# Fitting an antibody to an HxlR-type helix-turn-helix protein

How can an antibody cover a surface where nonpolar side chains lie among charged and polar ones? Burying the former is favorable, but shielding the latter from water costs energy unless they find new partners. That is the problem posed by this site on an HTH hxlR-type domain-containing protein from Candidatus Kaiserbacteria.

The target, possibly one domain of the protein: MPRKLPKVCTDCPMSTATKLVGDFWLLLILRALIATSPLRFTQLVELLPGISRRTLTLKLKLAEEEGLITRTEFLVHPPRVEYAITSYGKKLKPVLTAINTFANVPK

The starting antibody Fv: VH: EVQLLESGGGLVQPGGSLRLSCAASGITISDVPQMYWVRQAPGKGLEWIGSILNIVKILTYYADSAKGRFTISRDNSKNTLYLQMNSLRAEDTAVYYCARPSEDFPGAILLWGQGTLVTVSS VL: DIQMTQSPSSLSASVGDRVTITCQASESVSSYYLAWYQQKPGKAPKLLIYRASSLQSGVPSRFSGSGSGTDFTLTISSLQPEDFATYYCQQWTLSGKILVTFGGGTKVEIK

Predicted complex (target, then binder):
Amino acid sequence: MPRKLPKVCTDCPMSTATKLVGDFWLLLILRALIATSPLRFTQLVELLPGISRRTLTLKLKLAEEEGLITRTEFLVHPPRVEYAITSYGKKLKPVLTAINTFANVPK
Amino acid sequence: EVQLLESGGGLVQPGGSLRLSCAASGITISDVPQMYWVRQAPGKGLEWIGSILNIVKILTYYADSAKGRFTISRDNSKNTLYLQMNSLRAEDTAVYYCARPSEDFPGAILLWGQGTLVTVSS
Amino acid sequence: DIQMTQSPSSLSASVGDRVTITCQASESVSSYYLAWYQQKPGKAPKLLIYRASSLQSGVPSRFSGSGSGTDFTLTISSLQPEDFATYYCQQWTLSGKILVTFGGGTKVEIK
């Protein structure tokens, strides 16, 4: 059995950050919520052309579990659910700025 | 110091066209998620004209009064936002502002330009 | 579409009076996207209140905002001569065609 591949550092800050910023839809959802919060599910679908509702549901759950967003349910009629960026999630703003800067550099 | 400066206003006949410019300084507009155009007819209230969103894909939204006649665009190399106005009518006479919400509280417009006057008259 | 109805359209008050301006939305609006502006003649609007109740930096503490759902209020606790201006409420919502709506304005005149 080959053992050439080293184990990924399971608790390295860089490995953890890479999993978050390397997730295509997660990062774009966070970009939308950093740009404007709070938003309802349907508003996120409008801002994220091409995302499936199933994918959005899964990524919002992941983002909430990672402490990047909050989900607030209002007991009104009809029921209202809002998603908002947390202070921790806002710490990704400089990362998004750097990605945008790179995206605009001529080859 | 972050500033927005509108230009390109003036007198134009009904049915004519005009392009307004909003030059940004102190910010890079390719980094800005939302920008707005807002107008105000003499003696009247504020009217949102349209928005350009740069989140995932460029999205533009227009008030019914502008839809089909006005186009918002930007030129990142000139750091400038544009409002192309076609088929102008007398009721389009107004001061036109470009505007930017704060990223920290994006439902509120923090930065306004000084405005440029458009007069549509025979 | 969301409509914002502002009341009164104008008022006259004396220096030191408490002034209350109301804004009613045609449907529920998130307080996070409710803002108030002051505009003096010949000038661009100035942000006073964001998130319905938060005071913008540099705005005097006599200004306050409150409300939620469909009903929002701007209060000036003790009117000053420099508060002679027109005041606008504004909402933002992503709802298909419309992102931003302003109220019709309230002109405050000092007796």

Numbering runs sequentially along each chain, and antibody residues are marked heavy or light. All structures and outcomes here are computed predictions about the interface, not measurements. Each candidate is compared with the parent, the best design so far.

## Heavy L to I at position 53, light S to G at position 28, light L to F at position 94

Together, heavy L to I at position 53, light S to G at position 28 and light L to F at position 94 leave predicted affinity about unchanged. Heavy I53 rests against target L47, which the leucine only grazed, while heavy I55 loses that contact. Light G28 gives up a faint contact with target R80. Light F94, like the leucine, lies against target Q43, E46 and L47. Individual effects cannot be separated, and the parent stays.

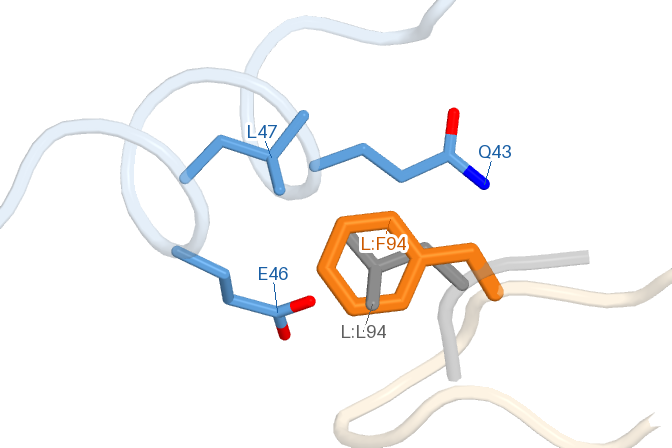
Light L to F at position 94 beside target Q43, E46 and L47, with the old side chain gray, the new one orange and target residues blue. Each close-up shows one of several predicted models, with close polar atoms joined by dashes; the text goes by what most predictions agree on, which may be fewer bonds.

## Heavy I to E at position 55

With heavy I to E at position 55, the candidate is predicted to bind much more weakly. The isoleucine, in CDR-H2, nestles against target R31, A32, A35 and L47, and its backbone hydrogen-bonds to R31. Glutamate yields no reliable pose. Despite the nearby arginine, a carboxylate probably suits these mostly nonpolar surroundings poorly.

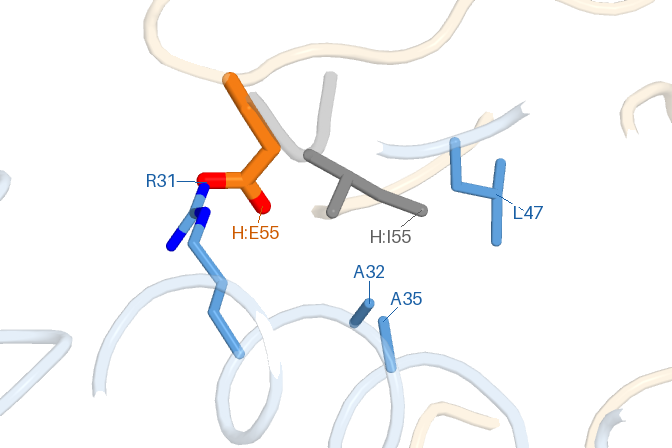
Heavy I to E at position 55, laid onto the parent's pose, with target R31, A32, A35 and L47.

## Light L to F at position 94

On its own, light L to F at position 94 lowers predicted affinity. The CDR-L3 leucine sits against target Q43, E46 and L47, with a backbone hydrogen bond to Q43. This time the phenylalanine's contacts are uncertain, because the complex cannot be placed confidently. Its earlier companion mutations may have offset a cost.

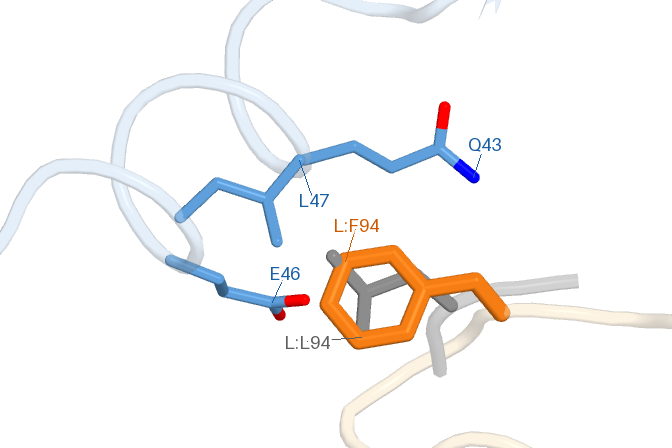
Light L to F at position 94, with target Q43, E46 and L47.

## Heavy I to P at position 55

Heavy I to P at position 55 is predicted to be severely damaging. Again no dependable pose emerges. Proline constrains the backbone, which here bonds to target R31, and has less reach than isoleucine. Both replacements plausibly sacrifice the fit of a branched, nonpolar side chain.

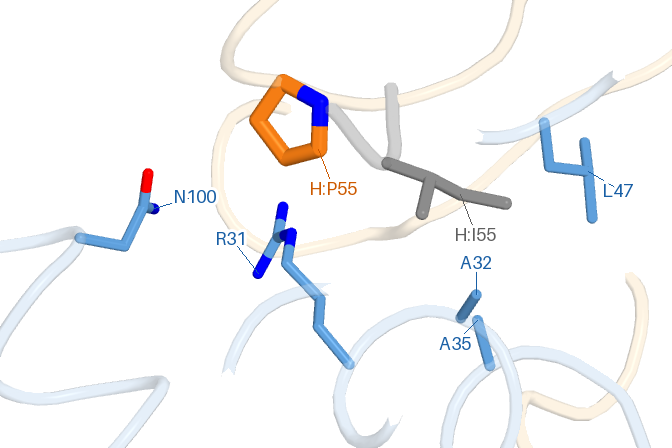
Heavy I to P at position 55, laid onto the parent's pose, with target R31, A32, A35, L47 and N100.

## Heavy P to V at position 33

The modelled interaction gets much stronger with heavy P to V at position 33. In CDR-H1, proline rests on target A35, whereas valine reaches both A35 and R31. Arginine's hydrocarbon stem offers a packing surface, which may explain the gain. Nearby, heavy S30 gains a hydrogen bond to target N104, and heavy D31 switches its bond from target N100 to T97, although the first candidate shows these shifts without benefit. This candidate becomes the parent.

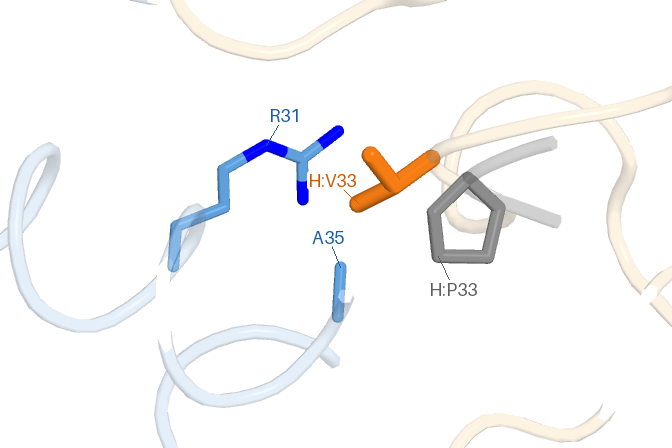
Heavy P to V at position 33, with target R31 and A35.

## Heavy S to D at position 102

Predicted affinity is lower after heavy S to D at position 102. Neither residue makes lasting contact with the target from this CDR-H3 position. Heavy V33 loses its packing on target R31, so the added charge may act indirectly, by disturbing neighboring loops.

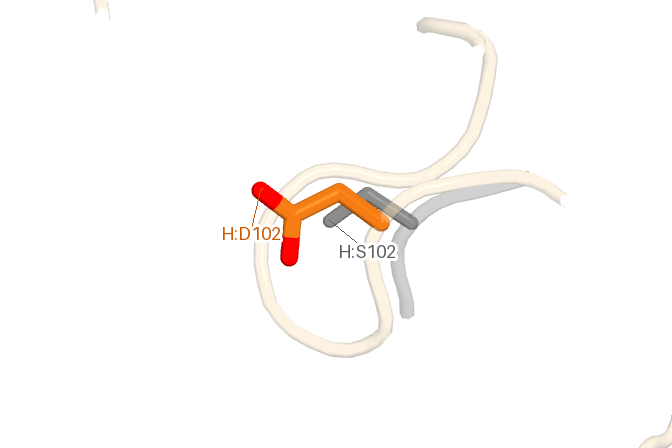
Heavy S to D at position 102, with no target residue close enough to be drawn.

## Light G to N at position 96

Light G to N at position 96 weakens the modelled interaction. Both residues merely brush target E46, so direct contacts explain little. Glycine permits backbone angles that other residues disfavor, and CDR-L3 may depend on that freedom.

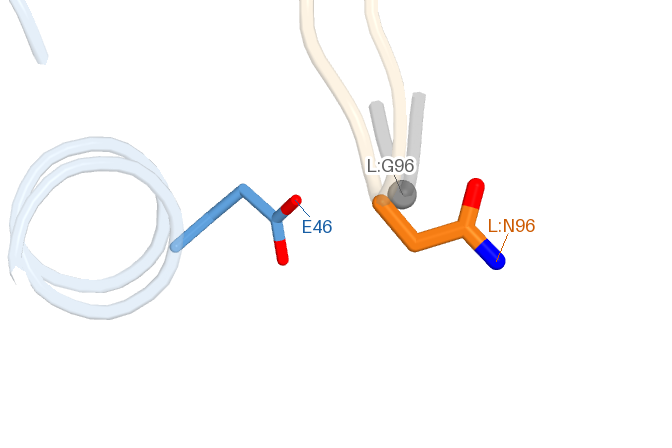
Light G to N at position 96, with target E46.

## Light L to M at position 94

The candidate carrying light L to M at position 94 is predicted to bind more weakly. Methionine retains leucine's contacts with target Q43, E46 and L47, while heavy S30 and D31 lose their bonds to target N104 and T97. Leucine's compact shape may seat the antibody better than either a flexible chain or an aromatic ring.

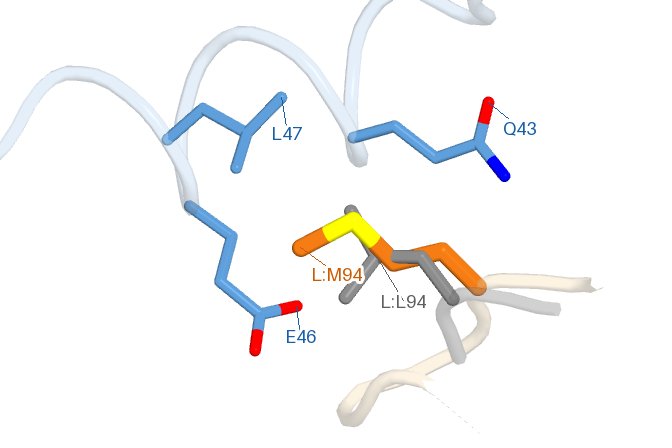
Light L to M at position 94, with target Q43, E46 and L47.

## Heavy N to R at position 54

Heavy N to R at position 54 makes predicted affinity much lower. The asparagine's backbone hydrogen-bonds to target R31. Arginine loses that bond, forms one to target N100, and brings its positive charge close to R31. Repulsion probably outweighs the new bond.

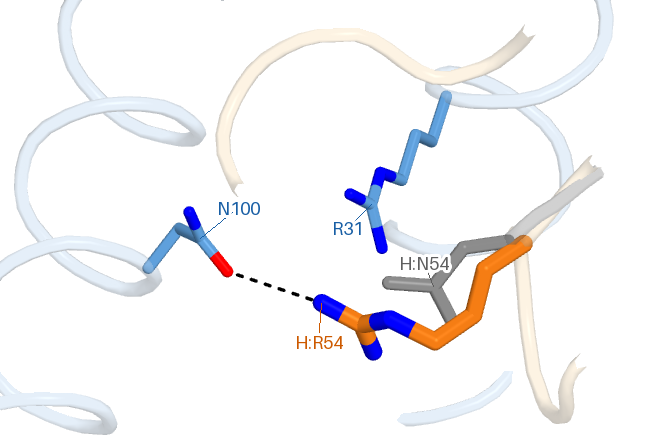
Heavy N to R at position 54, with target R31 and N100.

## Light G to Y at position 96

With light G to Y at position 96, the modelled interaction gets far weaker. Tyrosine, like glycine, scarcely meets target E46, so its bulk adds no real contact. Alongside the asparagine result, this suggests that the loop has little room or conformational tolerance for a side chain here.

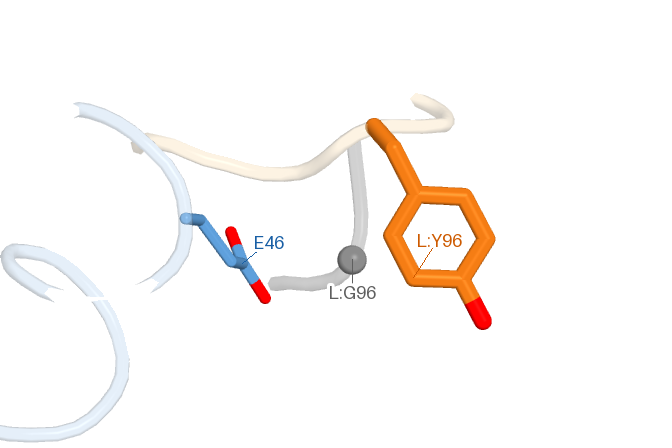
Light G to Y at position 96, with target E46.

## Heavy P to S at position 106, light S to N at position 30, light Y to M at position 32

Combining heavy P to S at position 106, light S to N at position 30 and light Y to M at position 32 is predicted to be advantageous. Heavy S106 trades proline's packing on target A35 and T36 for a hydrogen bond to the backbone of target S37, which light R51 now also engages. Light N30 bonds to target E82, where serine had no stable contact, and light M32 preserves tyrosine's packing on target P38.

Satisfying polar groups around this target loop may help, but no single mutation can be credited. All three enter the parent.

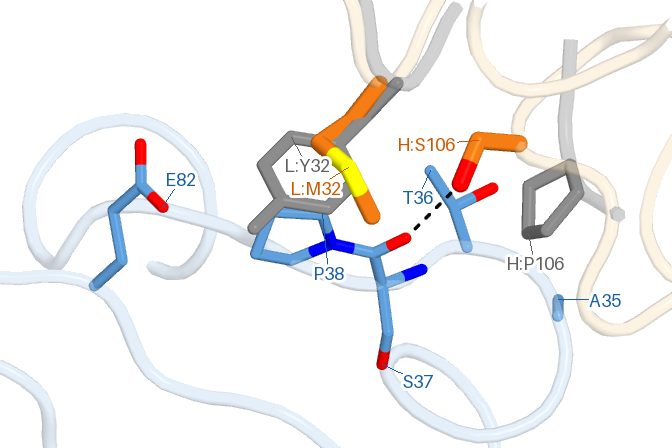
Heavy P to S at position 106 and light Y to M at position 32, with target A35, T36, S37, P38 and E82.

## Heavy T to S at position 28

Heavy T to S at position 28 is predicted to be tolerated, with little change. Threonine skims target N100 and N104, while serine hydrogen-bonds to N100. A peripheral bond may simply replace one to water. The parent is retained.

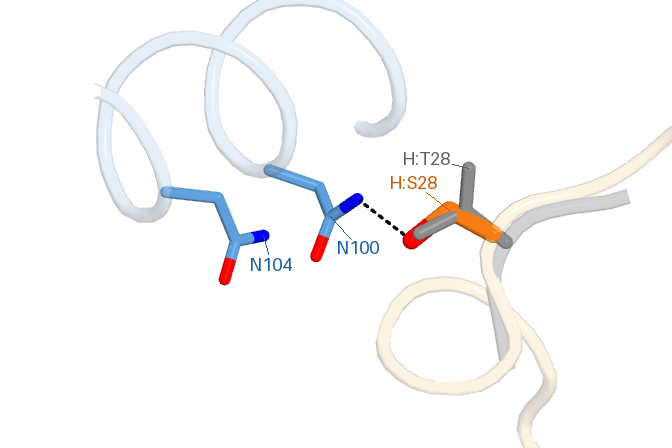
Heavy T to S at position 28, with target N100 and N104.

## Heavy E to G at position 103

Predicted affinity hardly moves with heavy E to G at position 103. Glutamate lies against target K93 and forms a salt bridge with it, whereas glycine only grazes target I34, A35 and T36. The bridge may be worth little, or a new backbone bond from heavy D31 to target R31 may compensate. The parent keeps its glutamate.

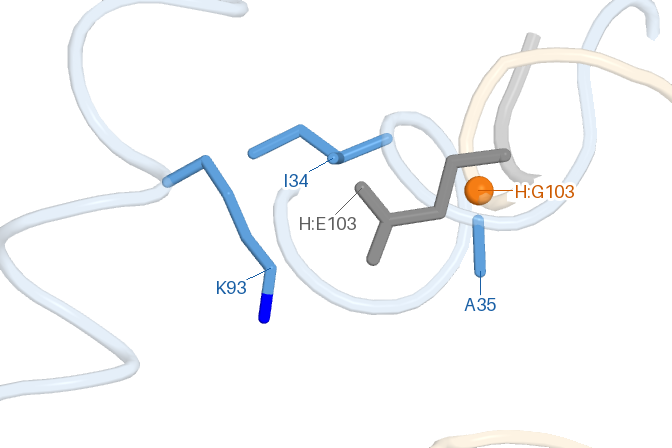
Heavy E to G at position 103, with target I34, A35 and K93.

## Heavy S to T at position 30, heavy D to N at position 31, light S to F at position 95

The candidate with heavy S to T at position 30, heavy D to N at position 31 and light S to F at position 95 is predicted to bind far more weakly. Heavy S30 hydrogen-bonds to target N100 and N104, but threonine has a backbone bond to N100 and only packs against N104. Heavy D31 pairs with target K93 and bonds to T97, and neutral asparagine exchanges these for a bond to N100. Light F95 loses serine's slight contact with target E46. Disruption of the CDR-H1 polar network is a likely cause, though no mutation is isolated.

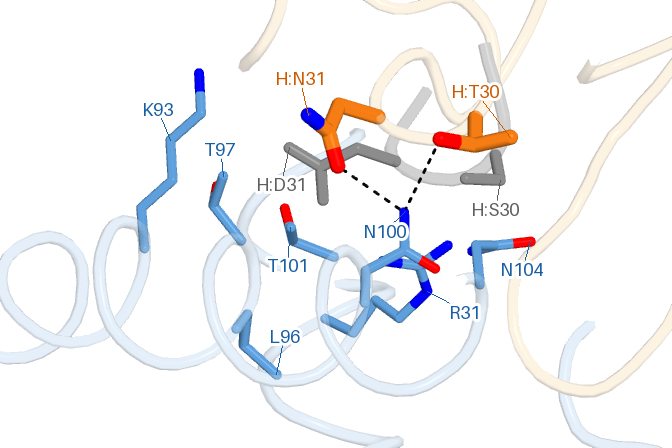
Heavy D to N at position 31 and heavy S to T at position 30, with target residues including K93, T97, N100 and N104.

## Heavy D to F at position 104

After heavy D to F at position 104, the antibody is predicted to bind more tightly. Aspartate rests against target K90 and forms a salt bridge with it. Phenylalanine gives up the bridge but packs against both K90 and target I34. Covering isoleucine and the lysine's hydrocarbon stem apparently repays the lost charge pair. The mutation is carried forward.

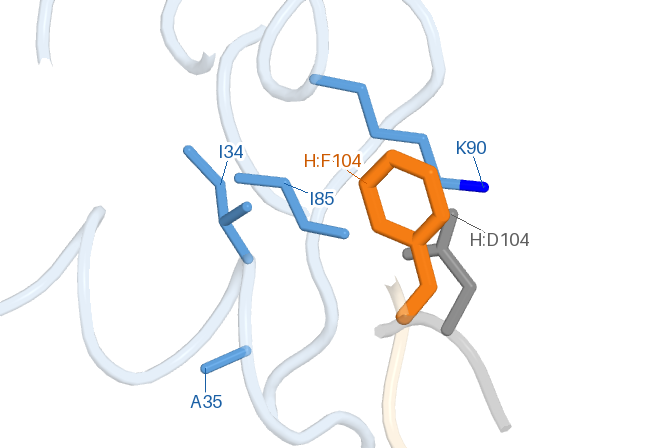
Heavy D to F at position 104, with target I34, A35, I85 and K90.

## Heavy V to F at position 56

Heavy V to F at position 56 is predicted to be strongly damaging. Valine fits among target W25, L28, L48 and P49. Phenylalanine reaches target F24 but leaves L48, while heavy K57 loses its contact with P49. The ring is probably too large to sit as valine does, however nonpolar the patch.

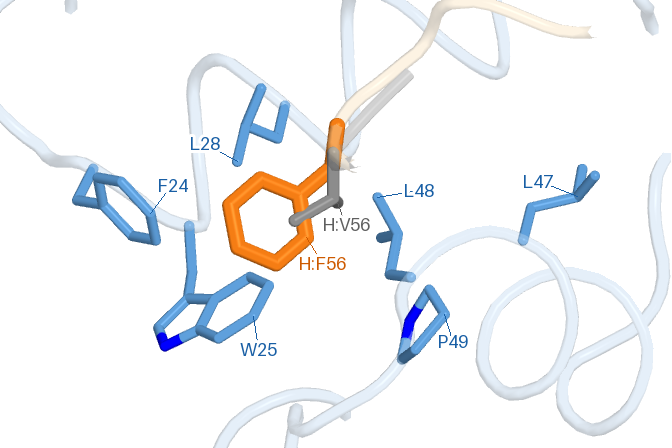
Heavy V to F at position 56, with target F24, W25, L28, L47, L48 and P49.

## Heavy V to P at position 33

Reverting heavy V to P at position 33 lowers predicted affinity. Proline keeps valine's contact with target A35 but loses R31. This mirrors the forward mutation and supports the inference that packing on the arginine matters. Valine stays.

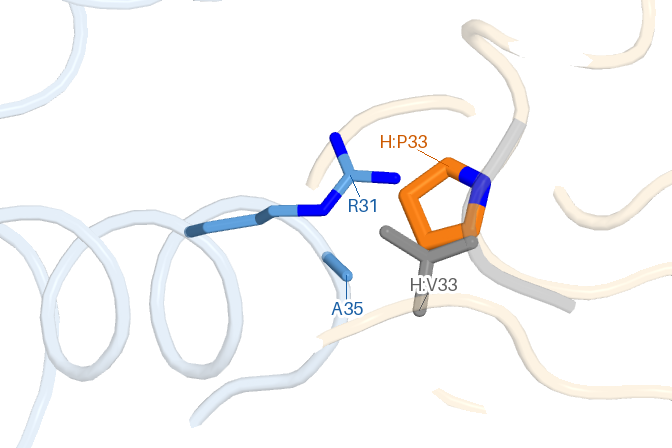
Heavy V to P at position 33, with target R31 and A35.

## The design and its target

The best design carries heavy V33, F104 and S106, and light N30 and M32. It has a confidently modelled interface and is predicted to bind much more tightly than the starting antibody.

Its sequence: VH: EVQLLESGGGLVQPGGSLRLSCAASGITISDVVQMYWVRQAPGKGLEWIGSILNIVKILTYYADSAKGRFTISRDNSKNTLYLQMNSLRAEDTAVYYCARPSEFFSGAILLWGQGTLVTVSS VL: DIQMTQSPSSLSASVGDRVTITCQASESVNSMYLAWYQQKPGKAPKLLIYRASSLQSGVPSRFSGSGSGTDFTLTISSLQPEDFATYYCQQWTLSGKILVTFGGGTKVEIK

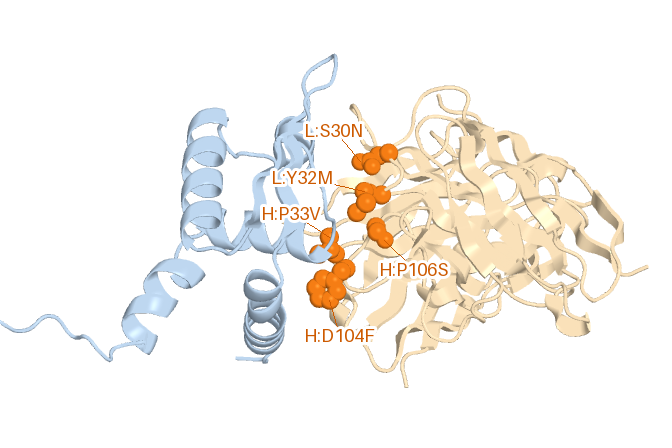
The whole final complex, with the target pale blue, the antibody pale orange and side chains that differ from the start as orange spheres.

The predictions favor nonpolar side chains matched to the available space. Heavy V33 and I55 cover the target helix around R31, heavy V56 fits the patch from W25 and L28 to L48 and P49, and light L94 lies against target Q43, E46 and L47. An aromatic ring is favored at heavy 104, against target I34 and K90.

Around this packing, the models favor keeping heavy S30 and D31 as polar partners for target K93, T97, N100 and N104. Light Y33 and R51 supply hydrogen bonds to the target backbone around S37, and light 96 does best as glycine.

The predictions disfavor positive charge at heavy 54 beside target R31, glutamate or proline at heavy 55, aspartate at heavy 102, an aromatic ring at heavy 56, and lone swaps of light L94 to phenylalanine or methionine.